# Nanobody variants against a gammaproteobacterial anti-sigma factor antagonist

The target was an anti-sigma factor antagonist from Gammaproteobacteria.

Target sequence: MGIETQRENDGQTLVMSIQGFFDFSLHKDFRQAYKGVEGVRRYVIDLSQTEYMDSSALGMLLLLRESASDQGAEVALRNCSREVRKILEIANFQRLFTIEE

Starting nanobody, numbered sequentially: QVQLVESGGGLVQPGGSLRLSCAASGFSFAANPDALLGWFRQAPGQGLEAVAAIFASGIIIVYADSVKGRFTISRDNSKNTLYLQMNSLRAEDTAVYYCAAINFGIGRGSTIDAYWGQGTLVTVSS

Predicted structure:
């Protein structure tokens, strides 16, 4: 369980794949995955292997969005389940992040 | 029934200060220490921006770079109220400010609590 990273689009996209629990226990590894990274125009959080997600994960996404904004980069969520998409809509977070299919 | 009610907005000159309050009813901060409490803003013609966030426990999550050193987020769980102290205000801080309280867990039959206030207008102008 943890985070795996992969570059796409000639290195301009950083894909962060969350495996298992997306909660506060991941906060150190999450920050380390994007901190100091250069040349990224787009961050993608891939939730296809995410088994659990809570409000602390939303806090971590807000931190990433702040960091990405300084670089002129956008943040997208990929493979959101129906449950995750519903949470984002209820919380109005779909207005803060791009939702990919 | 949960309600979040913002207050404290208004017209202020550049360099001035305002304190926003967000009174919660029907949702207890003390009972939900892991809840995300946040201030968000939207200027005319702009997207929604996260300004500051704090857990109900008091652990600060984030400040937007544009407000660091000028704004302070806090909460008083005995009053069930979230605050945003805004100092050294600038014209670009002009926006509708919203508070939100969000607490959930997905994947284990968890409940979902996500509430937003109606917004309070802050105008910074000479």
């Amino acid at each position: 369980m943890g985070i795996e990273t992969q570059r796409e689009n000639d290195g301009q996209t950083l894909v962060m794949s969350i495996q298992g629990f997306f909660d506060f226990s991941l906060h150190k590894d999450f920050r380390q995955a994007y901190k100091g990274v250069e040349g990224v125009r787009r961050y993608v959080i891939d939730l296809s292997q995410t088994e659990y997600m809570d409000s602390s994960a939303l806090g971590m996404l807000l931190l990433l969005r702040e960091s990405a904004s300084d670089q002129g980069a956008e943040v997208a969520l990929r493979n959101c389940s129906r449950e995750v998409r519903k949470i984002l809509e209820i919380a109005n977070f779909q207005r803060l992040f791009t939702i990919e299919e | 029934q949960v309600q979040l009610v913002e207050s404290g907005g208004g017209l202020v000159q550049p360099g001035g200060s305002l304190r926003l309050s967000c009174a919660a009813s029907g949702f207890s901060f003390a009972a939900n220490p892991d809840a995300l409490l946040g201030w968000f803003r939207q200027a005319p013609g702009q997207g929604l921006e996260a300004v500051a966030a704090i857990f109900a426990s008091g652990i600060i999550i984030v400040y937007a770079d544009s407000v660091k050193g000028r704004f302070t987020i806090s909460r008083d769980n005995s009053k069930n109220t979230l605050y945003l102290q805004m100092n050294s205000l600038r014209a670009e801080d002009t926006a509708v400010y919203y508070c939100a309280a969000i607490n959930f867990g997905i994947g284990r039959g968890s409940t979902i609590d996500a509430y937003w206030g109606q917004g309070t207008l802050v105008t910074v102008s000479s």

All structures were predicted, and every binding outcome was computed from their interfaces rather than measured.

## Round 1: F104Y

The F104Y variant was predicted to form a looser complex with the target than the starting design did. The swap added a hydroxyl to an aromatic ring in the binder's CDR3 loop. Neither nanobody could be placed reliably on the target, so no contact explained the decline. The start remained the working design.

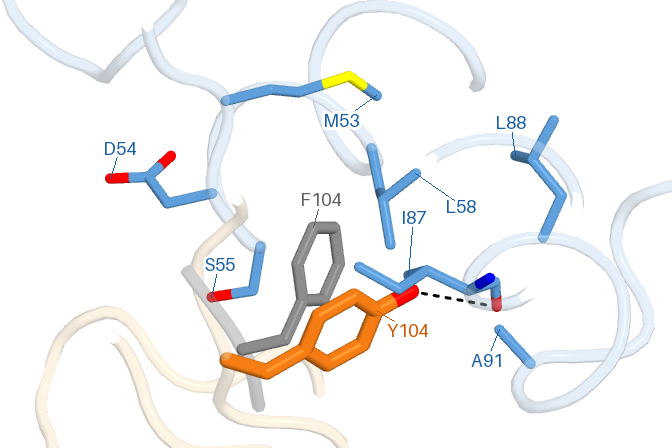
F104Y near target M53, D54, S55, L58 and I87, with the old side chain gray, the new one orange and target residues blue. The close-ups each come from a single predicted structure, whose polar contacts are dashed; the text follows the consensus of the predictions, so the two can differ.

## Round 2: A31S

For predicted binding, A31S was neutral. This small polar change in CDR1 left the binding mode unresolved and was not kept.

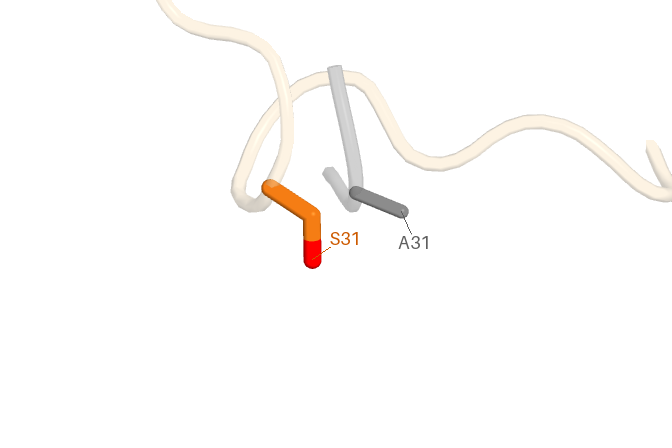
A31S, with no target residue close enough to be drawn.

## Round 3: G107Y

Next to the working design, the G107Y variant was predicted to bind worse. Tyrosine added bulk to CDR3 and removed glycine's backbone freedom, but without a dependable model neither effect could be blamed. G107 stayed.

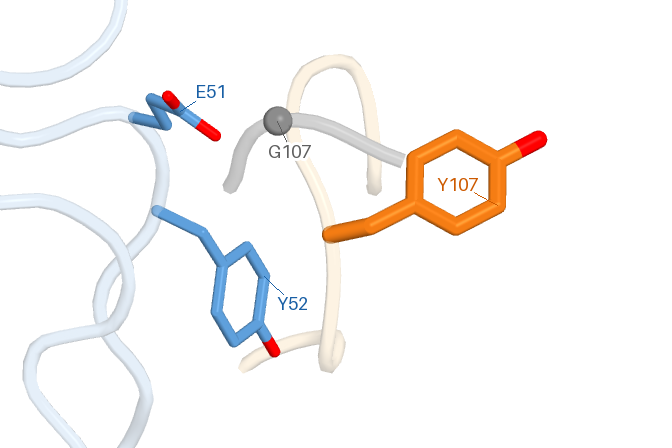
G107Y beside target E51 and Y52.

## Round 4: I106Y

The modelled complex with the I106Y variant was less tight than that with the working design. A polar aromatic replaced a branched aliphatic side chain in CDR3, and the binder's placement remained uncertain. The swap was dropped.

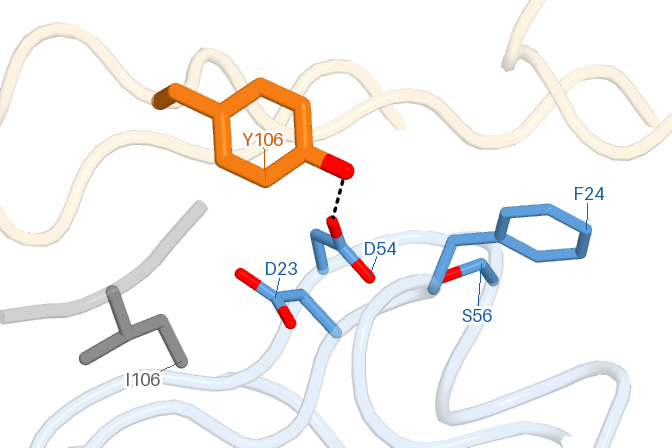
I106Y near target D23, F24, D54 and S56, with the old binder laid onto the new pose.

## Round 5: L36I and I106E

For computed binding, L36I with I106E was detrimental. One swap moved a side-chain branch in CDR1, and the other put a negative charge in CDR3. Their effects could not be separated or traced to contacts, and neither was retained.

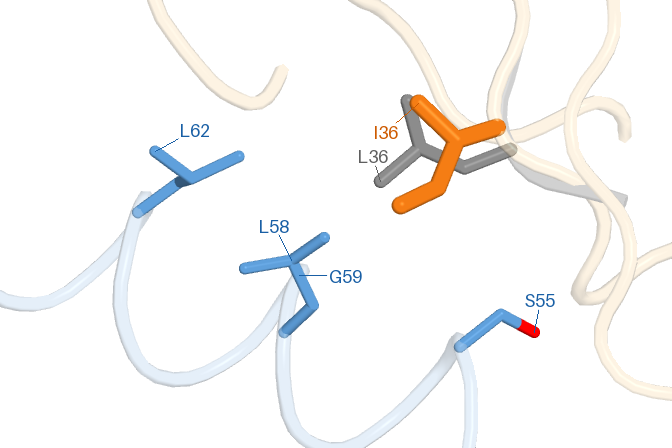
L36I near target S55, L58, G59 and L62.

## Round 6: G107L

Compared with the working design, the G107L variant was expected to bind worse and was set aside. Contacts were again undefined. Since tyrosine had also fared poorly here, position 107 may favor a small or flexible residue.

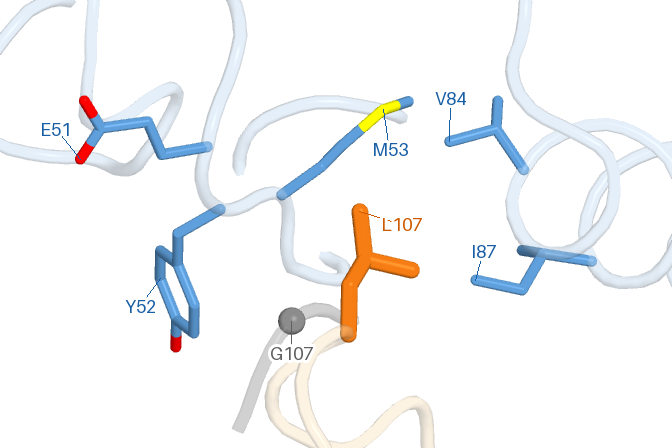
G107L near target E51, Y52, M53, V84 and I87.

## Round 7: F104P

The F104P variant was predicted to hold the target less tightly than the working design did. Proline removed both the aromatic ring and the backbone amide hydrogen, though the models were too uncertain to show whether either mattered. F104 stayed.

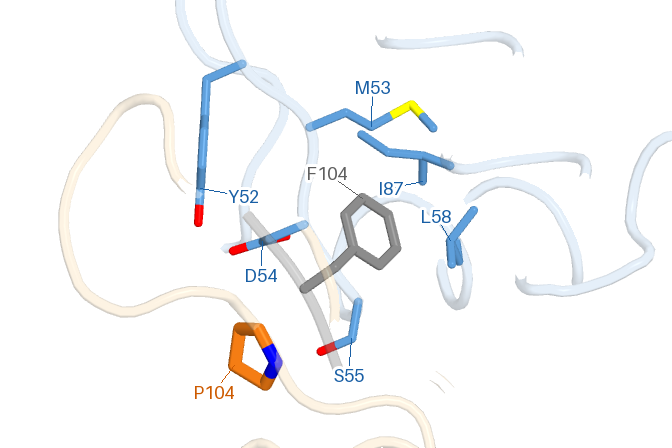
F104P near target M53, D54, S55, L58 and I87.

## Round 8: N103P

For modelled binding, N103P was detrimental and was discarded. Proline may have constrained CDR3 unfavorably, but there was no trustworthy structure against which to check this.

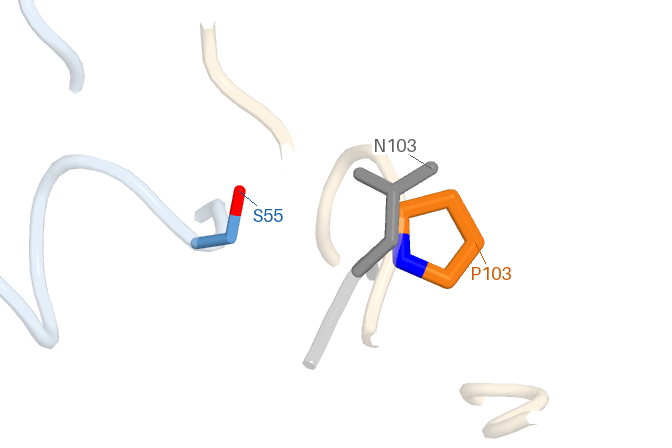
N103P beside target S55.

## Round 9: F55L and G105T

Next to the working design, the variant with F55L and G105T was predicted to bind far better, and it became the new working design. The nanobody now had a well-defined position. Its L55, in CDR2, rested against target F24 and S56, while its T105, in CDR3, met target Y52.

Leucine may have fitted that helical surface better than the larger phenylalanine, and threonine offered a side chain where glycine had none. Because the swaps came together, neither could be credited alone.

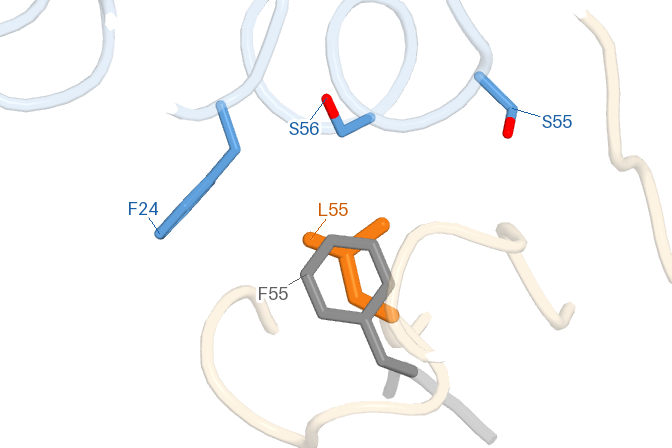
F55L beside target F24, S55 and S56.

## Round 10: L55Y

The computed complex with the L55Y variant was weaker than that with the working design. Tyrosine kept leucine's contacts with target F24 and S56, reached G59 and hydrogen-bonded to the S56 backbone. Other binder residues gained contacts with target G59 and E66.

However, binder D34 lost its packing and backbone hydrogen bond with target S56, and binder L36 parted from target F93. The larger ring may have shifted the nanobody at a net cost. L55 was retained.

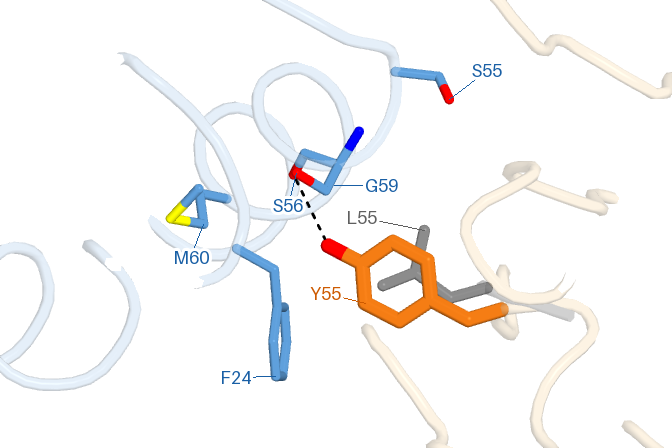
L55Y beside target F24, S56, G59 and M60.

## Round 11: T105W

For predicted binding, T105W was beneficial, and it was carried forward. Threonine had contacted only target Y52, whereas tryptophan lay against both Y52 and D54. The backbone of binder F104 also gained a hydrogen bond to target S55, while binder R108 lost its packing against target F21 and Y52. The broad indole ring probably covered this target loop more fully.

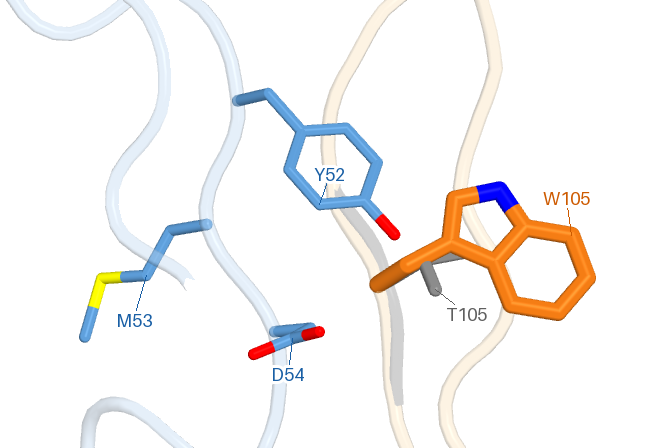
T105W beside target Y52, M53 and D54.

## Round 12: F104R

Relative to the working design, the F104R variant was predicted to bind far worse and was rejected. Phenylalanine had nestled among target M53, D54, S55, L58 and I87, with its backbone hydrogen-bonded to S55. With arginine, the nanobody could no longer be positioned reliably. Burying a charge on this largely hydrophobic patch was a likely cause.

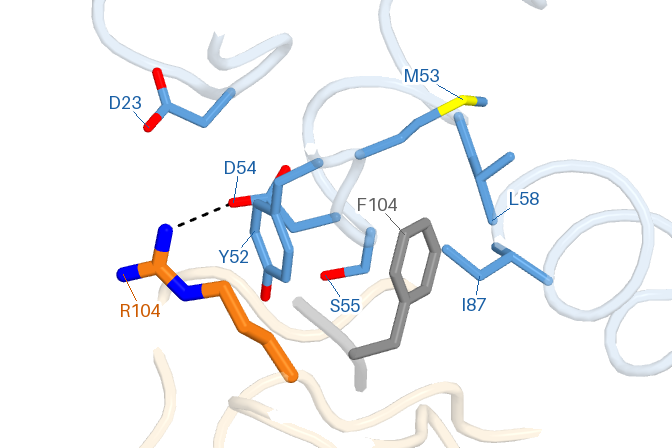
F104R near target M53, D54, S55, L58 and I87.

## Round 13: L55M and I112T

With L55M and I112T, the modelled complex was far less tight than with the working design, and both swaps were dropped. Binder M55 still met target F24 and S56, and binder T112 still met target I87. Elsewhere, binder L36 lost contact with target F93, and hydrogen bonds from binder Y63 and N103 to target E66 and S55, respectively, disappeared.

Methionine's flexibility or threonine's polarity beside a hydrophobic residue could have been responsible, but neither swap was tested alone.

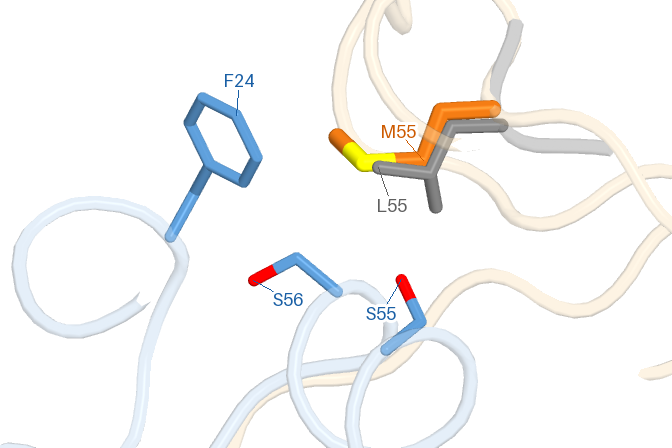
L55M beside target F24, S55 and S56.

## Round 14: N103Q

For computed binding, N103Q was neutral. Asparagine had hydrogen-bonded to target S55, which the longer glutamine only grazed, and binder D34 lost its packing against target S56. These interactions apparently contributed little. The working design kept N103.

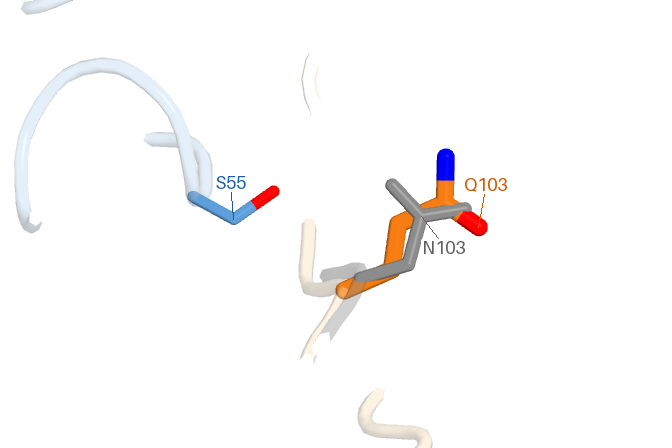
N103Q beside target S55.

## Round 15: I102F

Next to the working design, the I102F variant was expected to bind better, and it was adopted. Both side chains contacted target A91. The backbone of binder framework residue L48 gained a hydrogen bond to target N92, while binder N103 and F104 each lost one to target S55. The ring may have filled the space beside the small alanine better, although the contacts alone did not explain the gain.

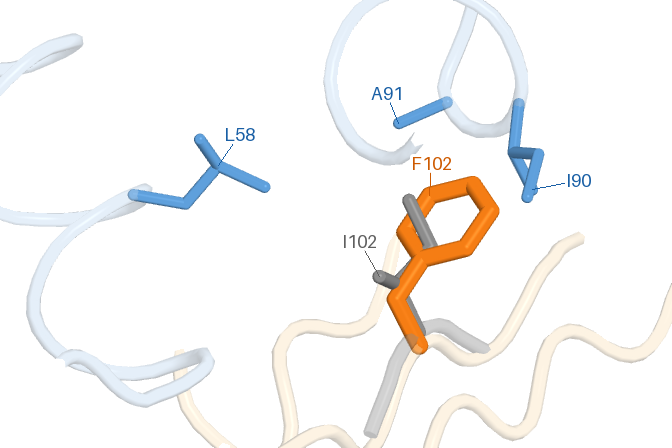
I102F near target L58, I90 and A91.

## Round 16: R108L

The complex with the R108L variant was predicted to be about as tight as that with the working design. Arginine had only brushed target Y52, and leucine made no consistent contact, as might be expected at the rim of an interface. The swap was not kept.

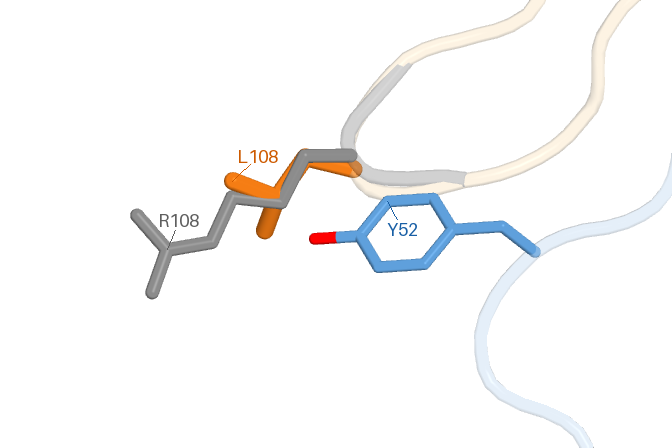
R108L near target Y52.

## Round 17: A35Y and I106L

For modelled binding, A35Y with I106L was strongly detrimental, and neither was retained. Binder position 35 made only marginal contact with target S55 before and after. L106 preserved isoleucine's backbone hydrogen bond with target M53 and its contacts with E83, V84 and I87.

The losses lay elsewhere: binder D34 gave up its packing and backbone hydrogen bond with target S56, and binder A50 separated from target F93. The bulky tyrosine may have displaced neighboring D34, but a contribution from I106L could not be excluded.

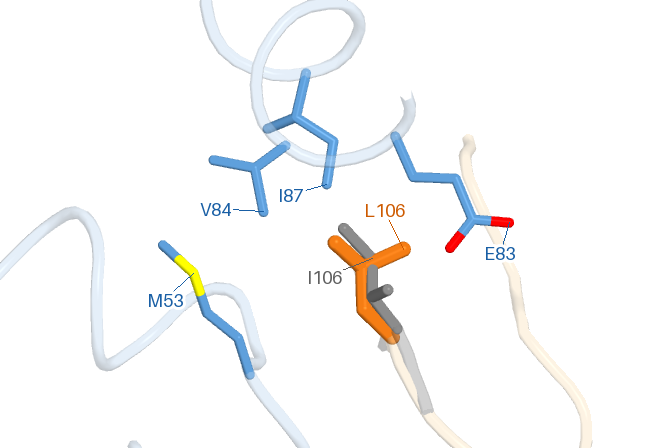
I106L beside target M53, E83, V84 and I87.

## Round 18: F104Y

Compared with the working design, the F104Y variant was predicted to bind far worse and was rejected. Tyrosine kept phenylalanine's contacts with target D54, S55, L58 and I87 and the backbone hydrogen bond with S55, so the contacts did not account for the drop. The hydroxyl may have been costly to bury near target L58 and I87, in keeping with the result for arginine.

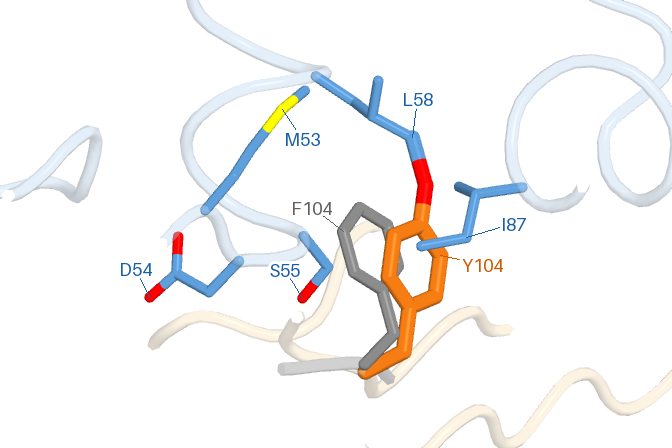
F104Y beside target M53, D54, S55, L58 and I87.

## The design with F55L, I102F and G105W

The best design came from round 15. It carried F55L, I102F and G105W, the last by way of threonine. Its interface was modelled with confidence, and it was predicted to bind far better than the start.

Final sequence: QVQLVESGGGLVQPGGSLRLSCAASGFSFAANPDALLGWFRQAPGQGLEAVAAILASGIIIVYADSVKGRFTISRDNSKNTLYLQMNSLRAEDTAVYYCAAFNFWIGRGSTIDAYWGQGTLVTVSS

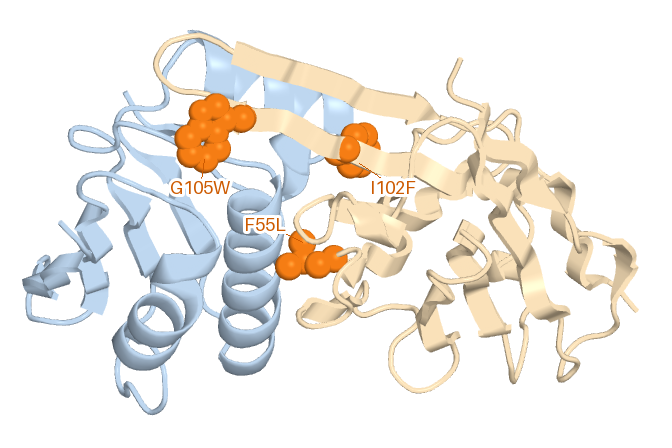
The final complex, with the target pale blue, the binder pale orange and side chains that differ from the start as orange spheres.

## What the predictions favored

The predictions favored a hydrophobic CDR3 lying across target residues 52–58 and the helix bearing I87 and A91. Phenylalanine was preferred at binder positions 102 and 104, and tryptophan at 105. Binder I106 and I112 covered target I87, and no variant replacing either did as well. Backbone hydrogen bonds joined binder D34, F104 and I106 to target S56, S55 and M53, respectively.

In CDR2, the best variants had leucine at 55, beside target F24. Binder I59, I60 and V62 extended that nonpolar surface toward target L63, while binder L36, F40 and A50 surrounded target F93. Binder Y63, D65 and K68 added polar links to target E66, S69 and D70. These supporting positions were not varied individually.

The models most clearly disfavored polar, charged or proline replacements at binder position 104. They also argued against aromatic rings at 55, proline at 103 and, in the starting design, bulk at 107. Extra local contacts did not ensure tighter predicted binding, and variants that lost the backbone bond between binder D34 and target S56, or packing around target F93, all ranked lower.